# Nanobody design against a BolA family transcriptional regulator

The target was a BolA family transcriptional regulator from Alphaproteobacteria.

Target sequence: MCDGADIMVSIIKIDNKLRSAFHPDYLEVSDDSLAHKGHLNYKQGTVTHIKIKIKSSSFKDKTKISMHQLIYKTLAEEIKMGLHAISIEADE

Starting nanobody, numbered sequentially along the chain: QVQLQESGGGLVQPGGSLRLSCAASGSLDNLILFGWYRQAPGKQREPVAISFTFEDPYYAEPVKGRFTISRDNAQNKVYLQMNSLKPEDTAVYYCWLELVEEEEPSWGQGTQVTVSS

Predicted structure:
Amino acid sequence: MCDGADIMVSIIKIDNKLRSAFHPDYLEVSDDSLAHKGHLNYKQGTVTHIKIKIKSSSFKDKTKISMHQLIYKTLAEEIKMGLHAISIEADE
Amino acid sequence: QVQLQESGGGLVQPGGSLRLSCAASGSLDNLILFGWYRQAPGKQREPVAISFTFEDPYYAEPVKGRFTISRDNAQNKVYLQMNSLKPEDTAVYYCWLELVEEEEPSWGQGTQVTVSS
């Protein structure tokens, strides 16, 4: 069960949330927080920059705006905790 | 709830330019999407320009190459530069943005843009 997730952003939690929300045919979530690799706590660090590649029938007939809104709302907790640079490649 | 106030609309001749501004009453630190919509009389509100933070902005096809969206986080403002204006651009223009902690986007009250010879 989740422990400490309220204080830290993790790739595993993000991946799980996206799969639960969109049931994708393809999902890749990459940590792109290279600007933070010099900090001493990257062993305990939080993810601030990610790239998402996702293909899901949930995006059929959706506009790019709508797809972004859905993904951002799914990750609202993580954004509030410091996730702020999200690059999205979304397709049906 | 953040409050939004547009300015910069008005009457302009075809081929002219206007710069719309949208002032937010609070911090834009948790901003996830922002942009401009417009509504011509008798039509539905439609997106004109949308910023996707770390991707190229969306522009509606009729305005590509003529309109530019930008923002100034230090002053909590969003802008729309409109060049080469056409009568078809006549509409009420609405600033909108979505903060991650809000369940719905925030909207301004709108500013009238009229392009007429």

All structures, and all verdicts on whether a mutation strengthened, weakened or preserved binding, were computed rather than measured.

## 1. Phe52His + Glu55Pro

This double mutant in CDR2 scored below the starting design. Phe52 had rested against the target's Lys64, Ile65 and His68. Glu55 had formed a salt bridge with Lys64 and hydrogen bonds to His68 and the backbone of Ile88. The mutant could not be placed reliably on the target. Histidine is more polar than phenylalanine, and proline has no charge and constrains the backbone, so either could have been responsible.

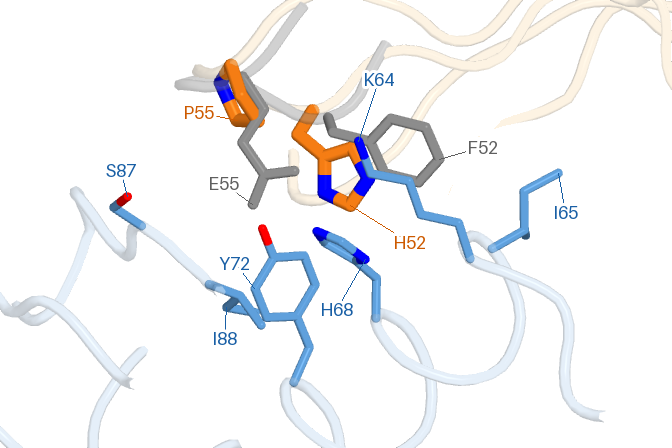
Phe52His + Glu55Pro laid onto the earlier pose near target Lys64, Ile65, His68 and Ile88, with old side chains gray, new ones orange and target residues blue. These views use one predicted model apiece and draw its polar contacts as dashes; only those that persist from model to model count as bonds in the text.

## 2. Ile32Val + Leu33Asp

Predicted affinity was lower with these CDR1 mutations than for the starting design. Ile32 had touched the target's Tyr72, and Leu33 had lain against His68, Gln69 and Tyr72. No dependable pose emerged for the mutant. Shortening one hydrophobic side chain and putting a charge on the other probably weakened their cover of this helical surface, although neither was tested alone.

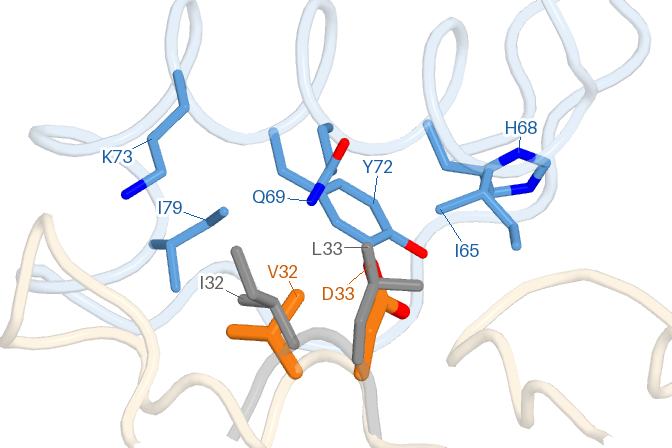
Ile32Val + Leu33Asp laid onto the earlier pose, beside target His68, Gln69 and Tyr72.

## 3. Phe52Met + Glu101Phe

The mutant was predicted to bind worse than the starting design, which remained the running best. Its position on the target was uncertain. Methionine kept position 52 hydrophobic but lacked the flat ring that had met the target's Lys64, Ile65 and His68. In CDR3, Glu101 had only grazed the target's Lys80. Loss of the ring was a plausible cause, but the new phenylalanine at 101 could also have contributed.

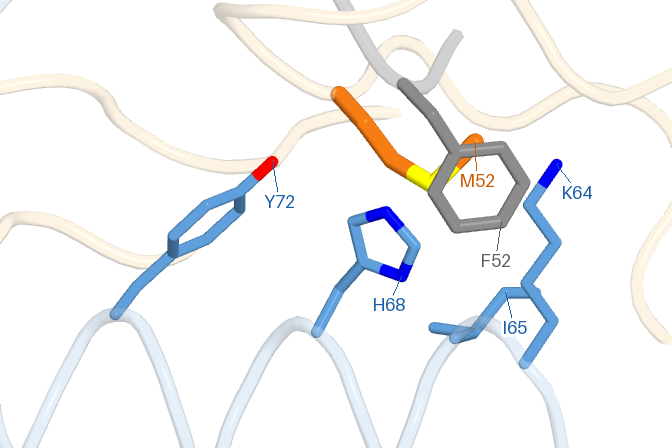
Phe52Met beside target Lys64, Ile65, His68 and Tyr72.

## 4. Ile32Leu + Phe54Leu

This pair scored above the starting design and became the running best. In CDR2, Phe54 had contacted only the target's Ala85. Leu54 nestled among Tyr72, Ile79, Leu83, His84, Ala85 and Ile86, and its backbone hydrogen-bonded to Tyr72 and to the backbone of the strand residue Ile86. In CDR1, Leu32 met the target's Ala76 and Ile79, where Ile32 had met Tyr72.

The neighbors adjusted too. The binder's Phe52 and Glu55 let go of Lys64 and gained hydrogen bonds to Tyr72, Phe52 through its backbone. Phe52 also packed against Tyr72, and Glu55 lost its bond to Ile88. The smaller leucine at 54 may have let CDR2 settle between the target's helix and strand, but the gain could only be credited to the pair.

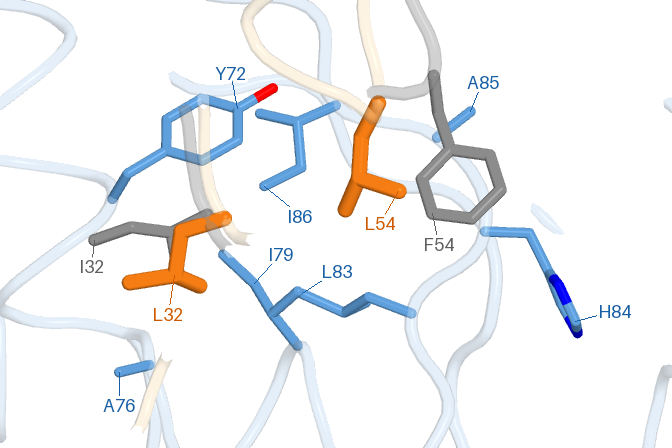
Ile32Leu + Phe54Leu, with the old binder laid onto the new pose, among target Tyr72, Ala76, Ile79 and Leu83 to Ile86.

## 5. Glu55Ser

Serine at this CDR2 position lowered predicted affinity relative to the running best. Glu55 had hydrogen-bonded to the target's His68 and Tyr72 while lying against the Tyr72 ring. Ser55 still bonded to Tyr72 and added a bond to the Ile86 backbone, but it no longer reached His68, and neither it nor the binder's Phe52 packed against Tyr72. The new polar contacts apparently did not make up for glutamate's reach and packing.

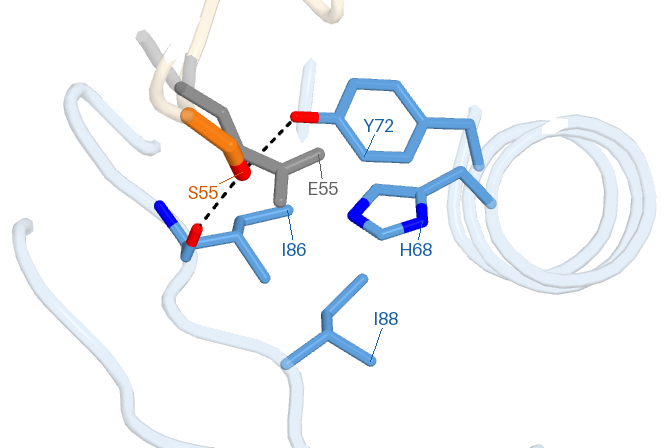
Glu55Ser beside target His68, Tyr72, Ile86 and Ile88.

## 6. Phe52Asp

This single mutant scored far below the running best. Phe52 had spread across the target's Ile65, His68, Gln69 and Tyr72, with a backbone hydrogen bond to Tyr72. With aspartate there, no convincing complex was found. A short, charged side chain probably could not replace the ring's nonpolar surface and would have been costly to bury.

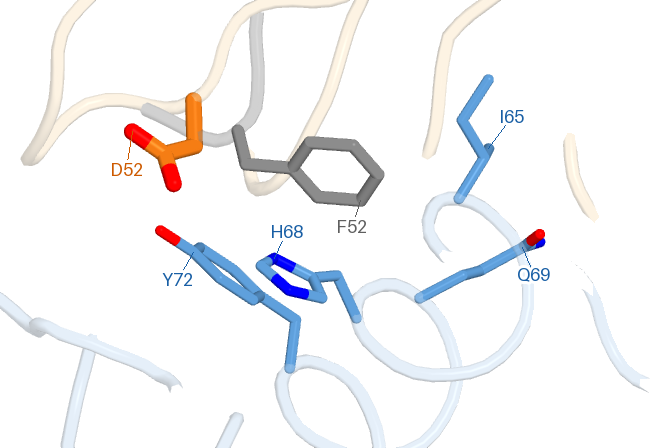
Phe52Asp laid onto the earlier pose, facing target Ile65, His68, Gln69 and Tyr72.

## 7. Leu54Phe + Tyr58His

Predicted affinity fell far below that of the running best, and the mutant had no reliable pose. Restoring phenylalanine at 54 removed the leucine that had fitted between the target's Tyr72, Ile79 and Leu83 to Ile86. Further along CDR2, Tyr58 had leaned on the target's Ile65, and histidine offered a smaller, more polar ring. The result was consistent with a preference for leucine at 54, but did not separate the two mutations.

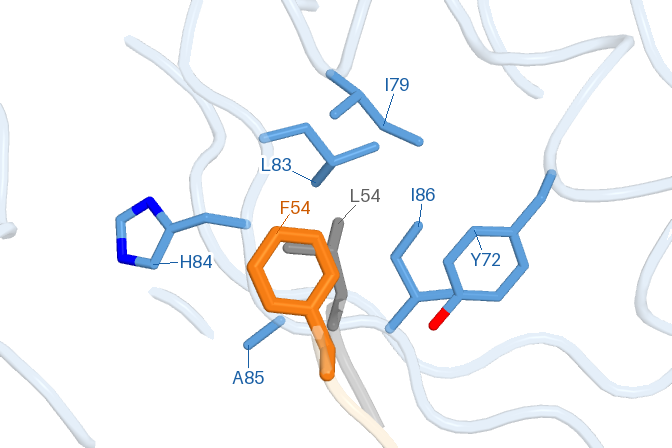
Leu54Phe among target Tyr72, Ile79 and Leu83 to Ile86.

## 8. Glu98Met

The mutant was predicted to bind better than the running best and replaced it. In CDR3, Glu98 had formed a salt bridge with the target's Lys73. Met98 packed against that lysine instead, and the binder's Glu103 took over the salt bridge. The binder's Leu32 also gained contact with Tyr72, while Phe52 lost its backbone bond to it. Lysine has a long hydrocarbon stem beneath its charge, so the gain may have come from covering the stem while keeping a partner for the charged tip.

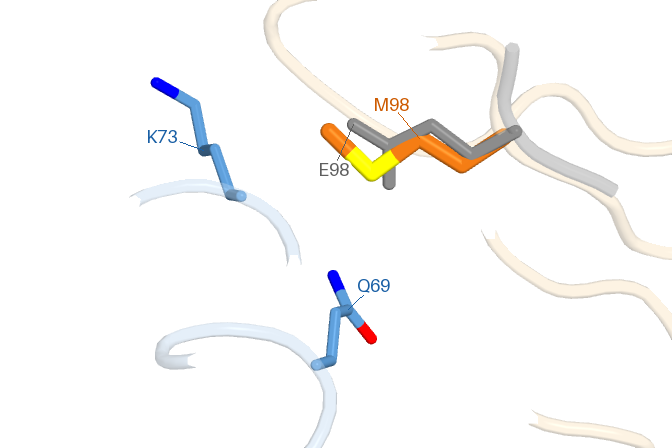
Glu98Met beside target Gln69 and Lys73.

## 9. Leu54Tyr + Tyr58Thr

These CDR2 mutations scored below the running best. Tyr54 kept the leucine's backbone hydrogen bonds and most of its neighbors, but lost the target's Leu83. Thr58 made no lasting contact where Tyr58 had touched Ile65. The pose shifted as well: the binder's Leu32 left Ala76 and Ile79 for His68 and Gln69, and Leu33 moved from Gln69 to Ile65. Extra bulk at 54, lost support at 58, or both may have drawn CDR1 off the hydrophobic patch around Ile79.

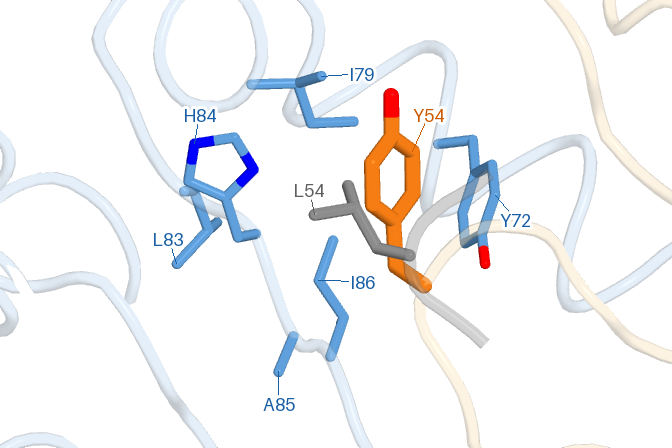
Leu54Tyr among target Tyr72, Ile79 and Leu83 to Ile86.

## 10. Thr53Val + Glu102Asp

Predicted affinity was higher than for the running best, and both mutations were carried forward. In CDR2, Val53 only brushed the target's Tyr72, as Thr53 had. In CDR3, Glu102 had been marginally in touch with the target's Lys73, and Asp102 had no steady contact. The contacts did not explain the improvement or show which mutation produced it.

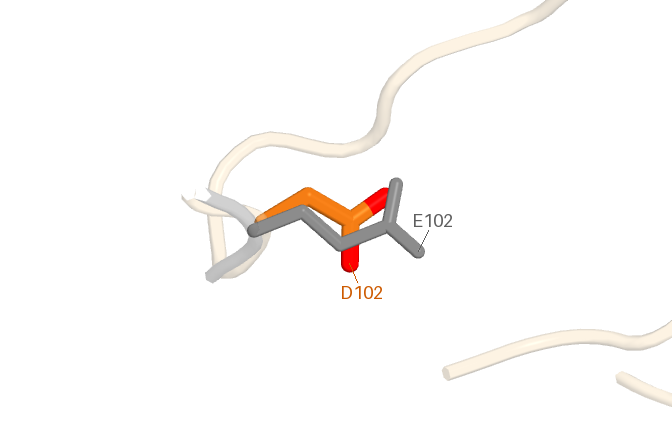
Glu102Asp, with no target residue close enough to be drawn.

## 11. Trp96Gln

This CDR3 mutant scored above the running best and took its place. Trp96 had pressed against the target's Ile65, whereas Gln96 merely skimmed Gln69. The binder's Pro105 also lost its contact with Gln69. The design therefore improved while giving up contacts. The bulky tryptophan may have hindered the seating of nearby residues, but the contacts alone gave no explanation.

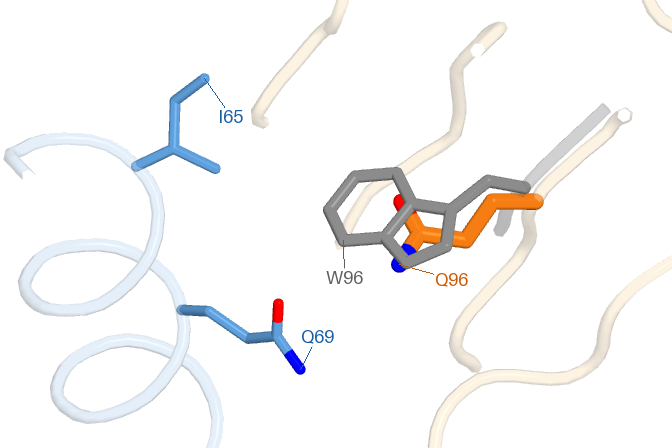
Trp96Gln near target Ile65 and Gln69.

## 12. Leu32Pro + Glu55Lys

The pair was predicted to bind far worse than the running best, and no trustworthy pose was obtained. Leu32 had covered the target's Tyr72, Ala76 and Ile79, and Glu55 had hydrogen-bonded to His68 and Tyr72. Proline shortened the CDR1 side chain and restricted its backbone, while lysine reversed the charge at 55 and could not accept hydrogen bonds as the carboxylate could. Either might have disrupted the hold around Tyr72.

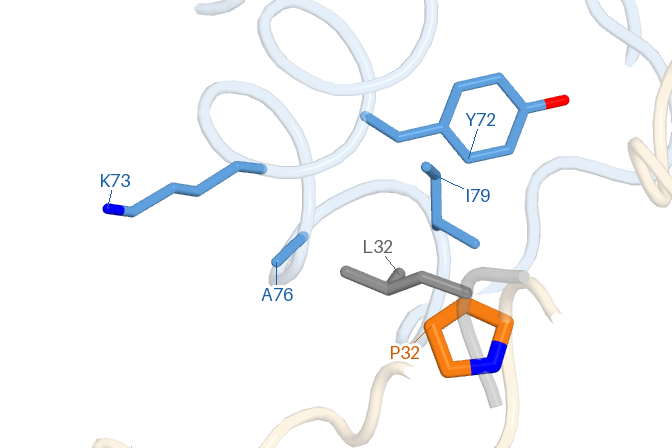
Leu32Pro laid onto the earlier pose, near target Tyr72, Lys73, Ala76 and Ile79.

## 13. Asn30Gly

Glycine at this CDR1 position scored about level with the running best and was not carried forward. Asn30 had rested against the target's Lys80, and Gly30 made no persistent contact. That interaction evidently contributed little to predicted affinity.

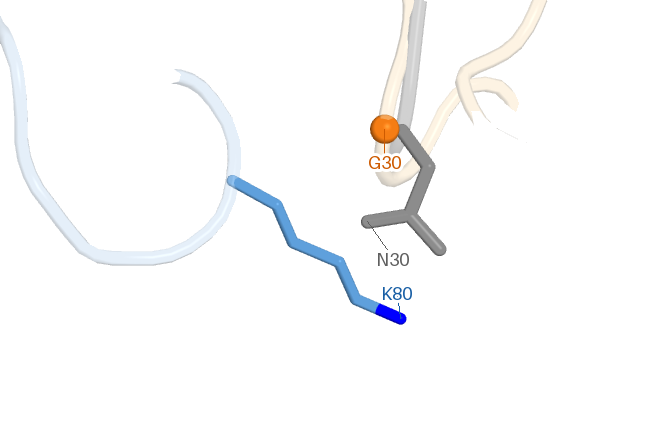
Asn30Gly near target Lys80.

## 14. Phe52Ser

Predicted affinity was far lower than for the running best. The Phe52 ring had covered the target's Ile65, His68, Gln69 and Tyr72, and the serine mutant could not be positioned with confidence. Serine is uncharged, so the earlier result with aspartate was unlikely to reflect charge alone. Both mutations removed a large nonpolar surface from CDR2.

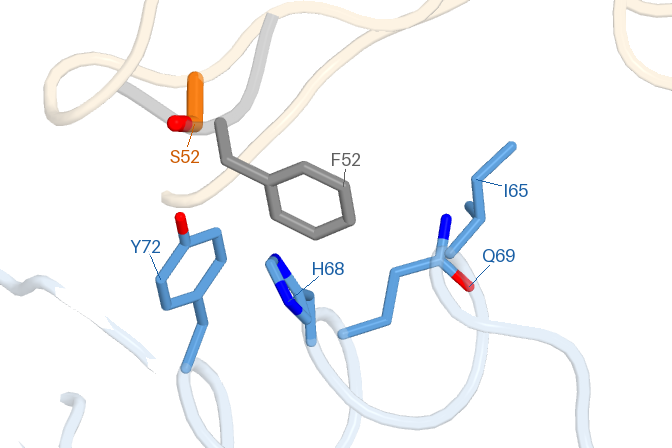
Phe52Ser facing target Ile65, His68, Gln69 and Tyr72.

## 15. Leu54Ile + Glu103Arg

This mutant scored far below the running best. Ile54 kept most of the leucine's packing, but lost the target's Leu83 and the backbone hydrogen bonds to Tyr72 and Ile86. Arg103 hardly touched the target's Lys73, with which Glu103 had formed a salt bridge, and the binder's Leu32 lost Tyr72. Isoleucine branches closer to the backbone and may have disturbed the pairing with the strand, while arginine put a positive charge near a lysine. Their separate shares were unknown.

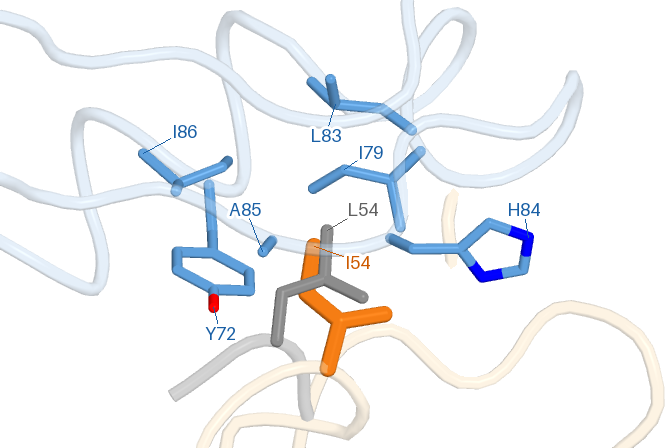
Leu54Ile among target Tyr72, Ile79 and Leu83 to Ile86.

## 16. Ile50Phe + Glu55Asp

With these CDR2 mutations, the design was predicted to bind far worse than the running best. Ile50 had lightly touched the target's Ile65, and Phe50 found no stable contact. Asp55 lost the glutamate's hydrogen bonds and only grazed the target's His68, Tyr72 and Ile86 to Ile88. The pose shifted, with the binder's Leu32 and Leu33 sliding toward the Ile65 end of the helical surface as in mutant 9. Aspartate kept the charge but may have been too short, although the added bulk at 50 could also have caused the shift.

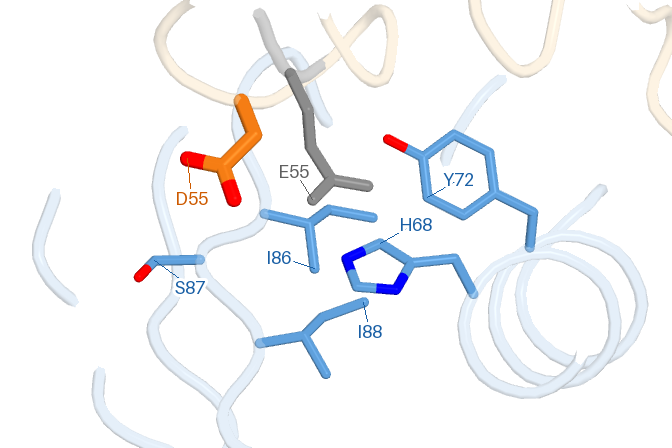
Ile50Phe + Glu55Asp, showing position 55 near target His68, Tyr72 and Ile86 to Ile88.

## 17. Phe52Thr

Threonine at 52 scored far below the running best and left the pose unresolved. Its methyl group offered a little nonpolar surface, but much less than the ring that had spanned the target's Ile65, His68, Gln69 and Tyr72. Together with aspartate and serine, it suggested that this CDR2 position needed a large hydrophobic side chain.

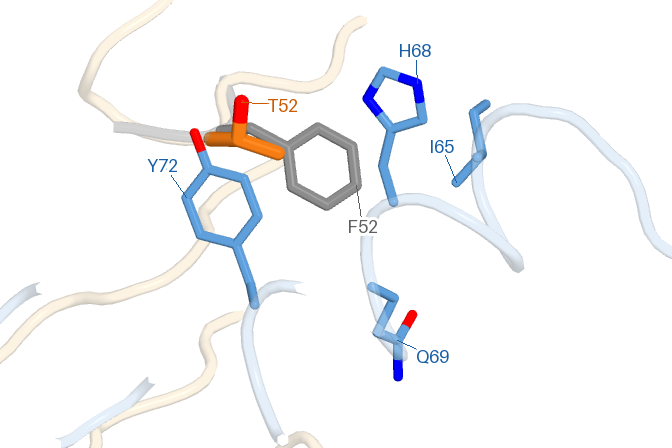
Phe52Thr laid onto the earlier pose, facing target Ile65, His68, Gln69 and Tyr72.

## The best design and what the target favors

Mutant 11 was the best design overall, carrying Ile32Leu + Thr53Val + Phe54Leu + Trp96Gln + Glu98Met + Glu102Asp. Its predicted affinity was far higher than that of the starting design, and its interface was modelled with confidence.

Final sequence: QVQLQESGGGLVQPGGSLRLSCAASGSLDNLLLFGWYRQAPGKQREPVAISFVLEDPYYAEPVKGRFTISRDNAQNKVYLQMNSLKPEDTAVYYCQLMLVEDEEPSWGQGTQVTVSS

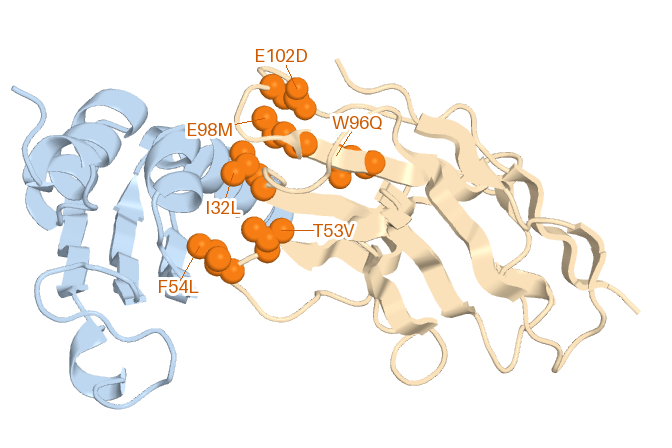
The whole final complex, with the target pale blue, the binder pale orange and side chains that differ from the start as orange spheres.

The predictions favored a binder that covered the target's helical surface from Ile65 to Lys80 and reached the strand at Ala85 and Ile86, with Tyr72 at the center. CDR2 carried much of this interface. The clearest preference was for phenylalanine at binder position 52, lying across the target's Ile65, His68, Gln69 and Tyr72. Glutamate at 55 was long enough to hydrogen-bond to both His68 and Tyr72. Leucine at 54 fitted the hydrophobic site by the target's Ile79 and Leu83 while its backbone paired with Ile86, although every alternative there came with a second mutation.

Around this core, the favored design had Leu32 over the target's Tyr72, Ala76 and Ile79, Leu33 against Gln69, Val100 by Ala76 and Lys80, and Tyr58 and the framework residue Pro47 against Ile65. The target's Lys73 was best served by nonpolar packing from Met98 together with a salt bridge from Glu103. The binder's Asn30 was dispensable, and glutamine was preferred to tryptophan at 96.

The predictions argued most directly against small polar or charged residues at binder position 52 and serine at 55. On the weaker evidence of double mutants, they also disfavored aromatic or beta-branched residues at 54, shorter side chains at 32, aspartate at 33, proline, lysine or aspartate at 55, and a positive charge at 103.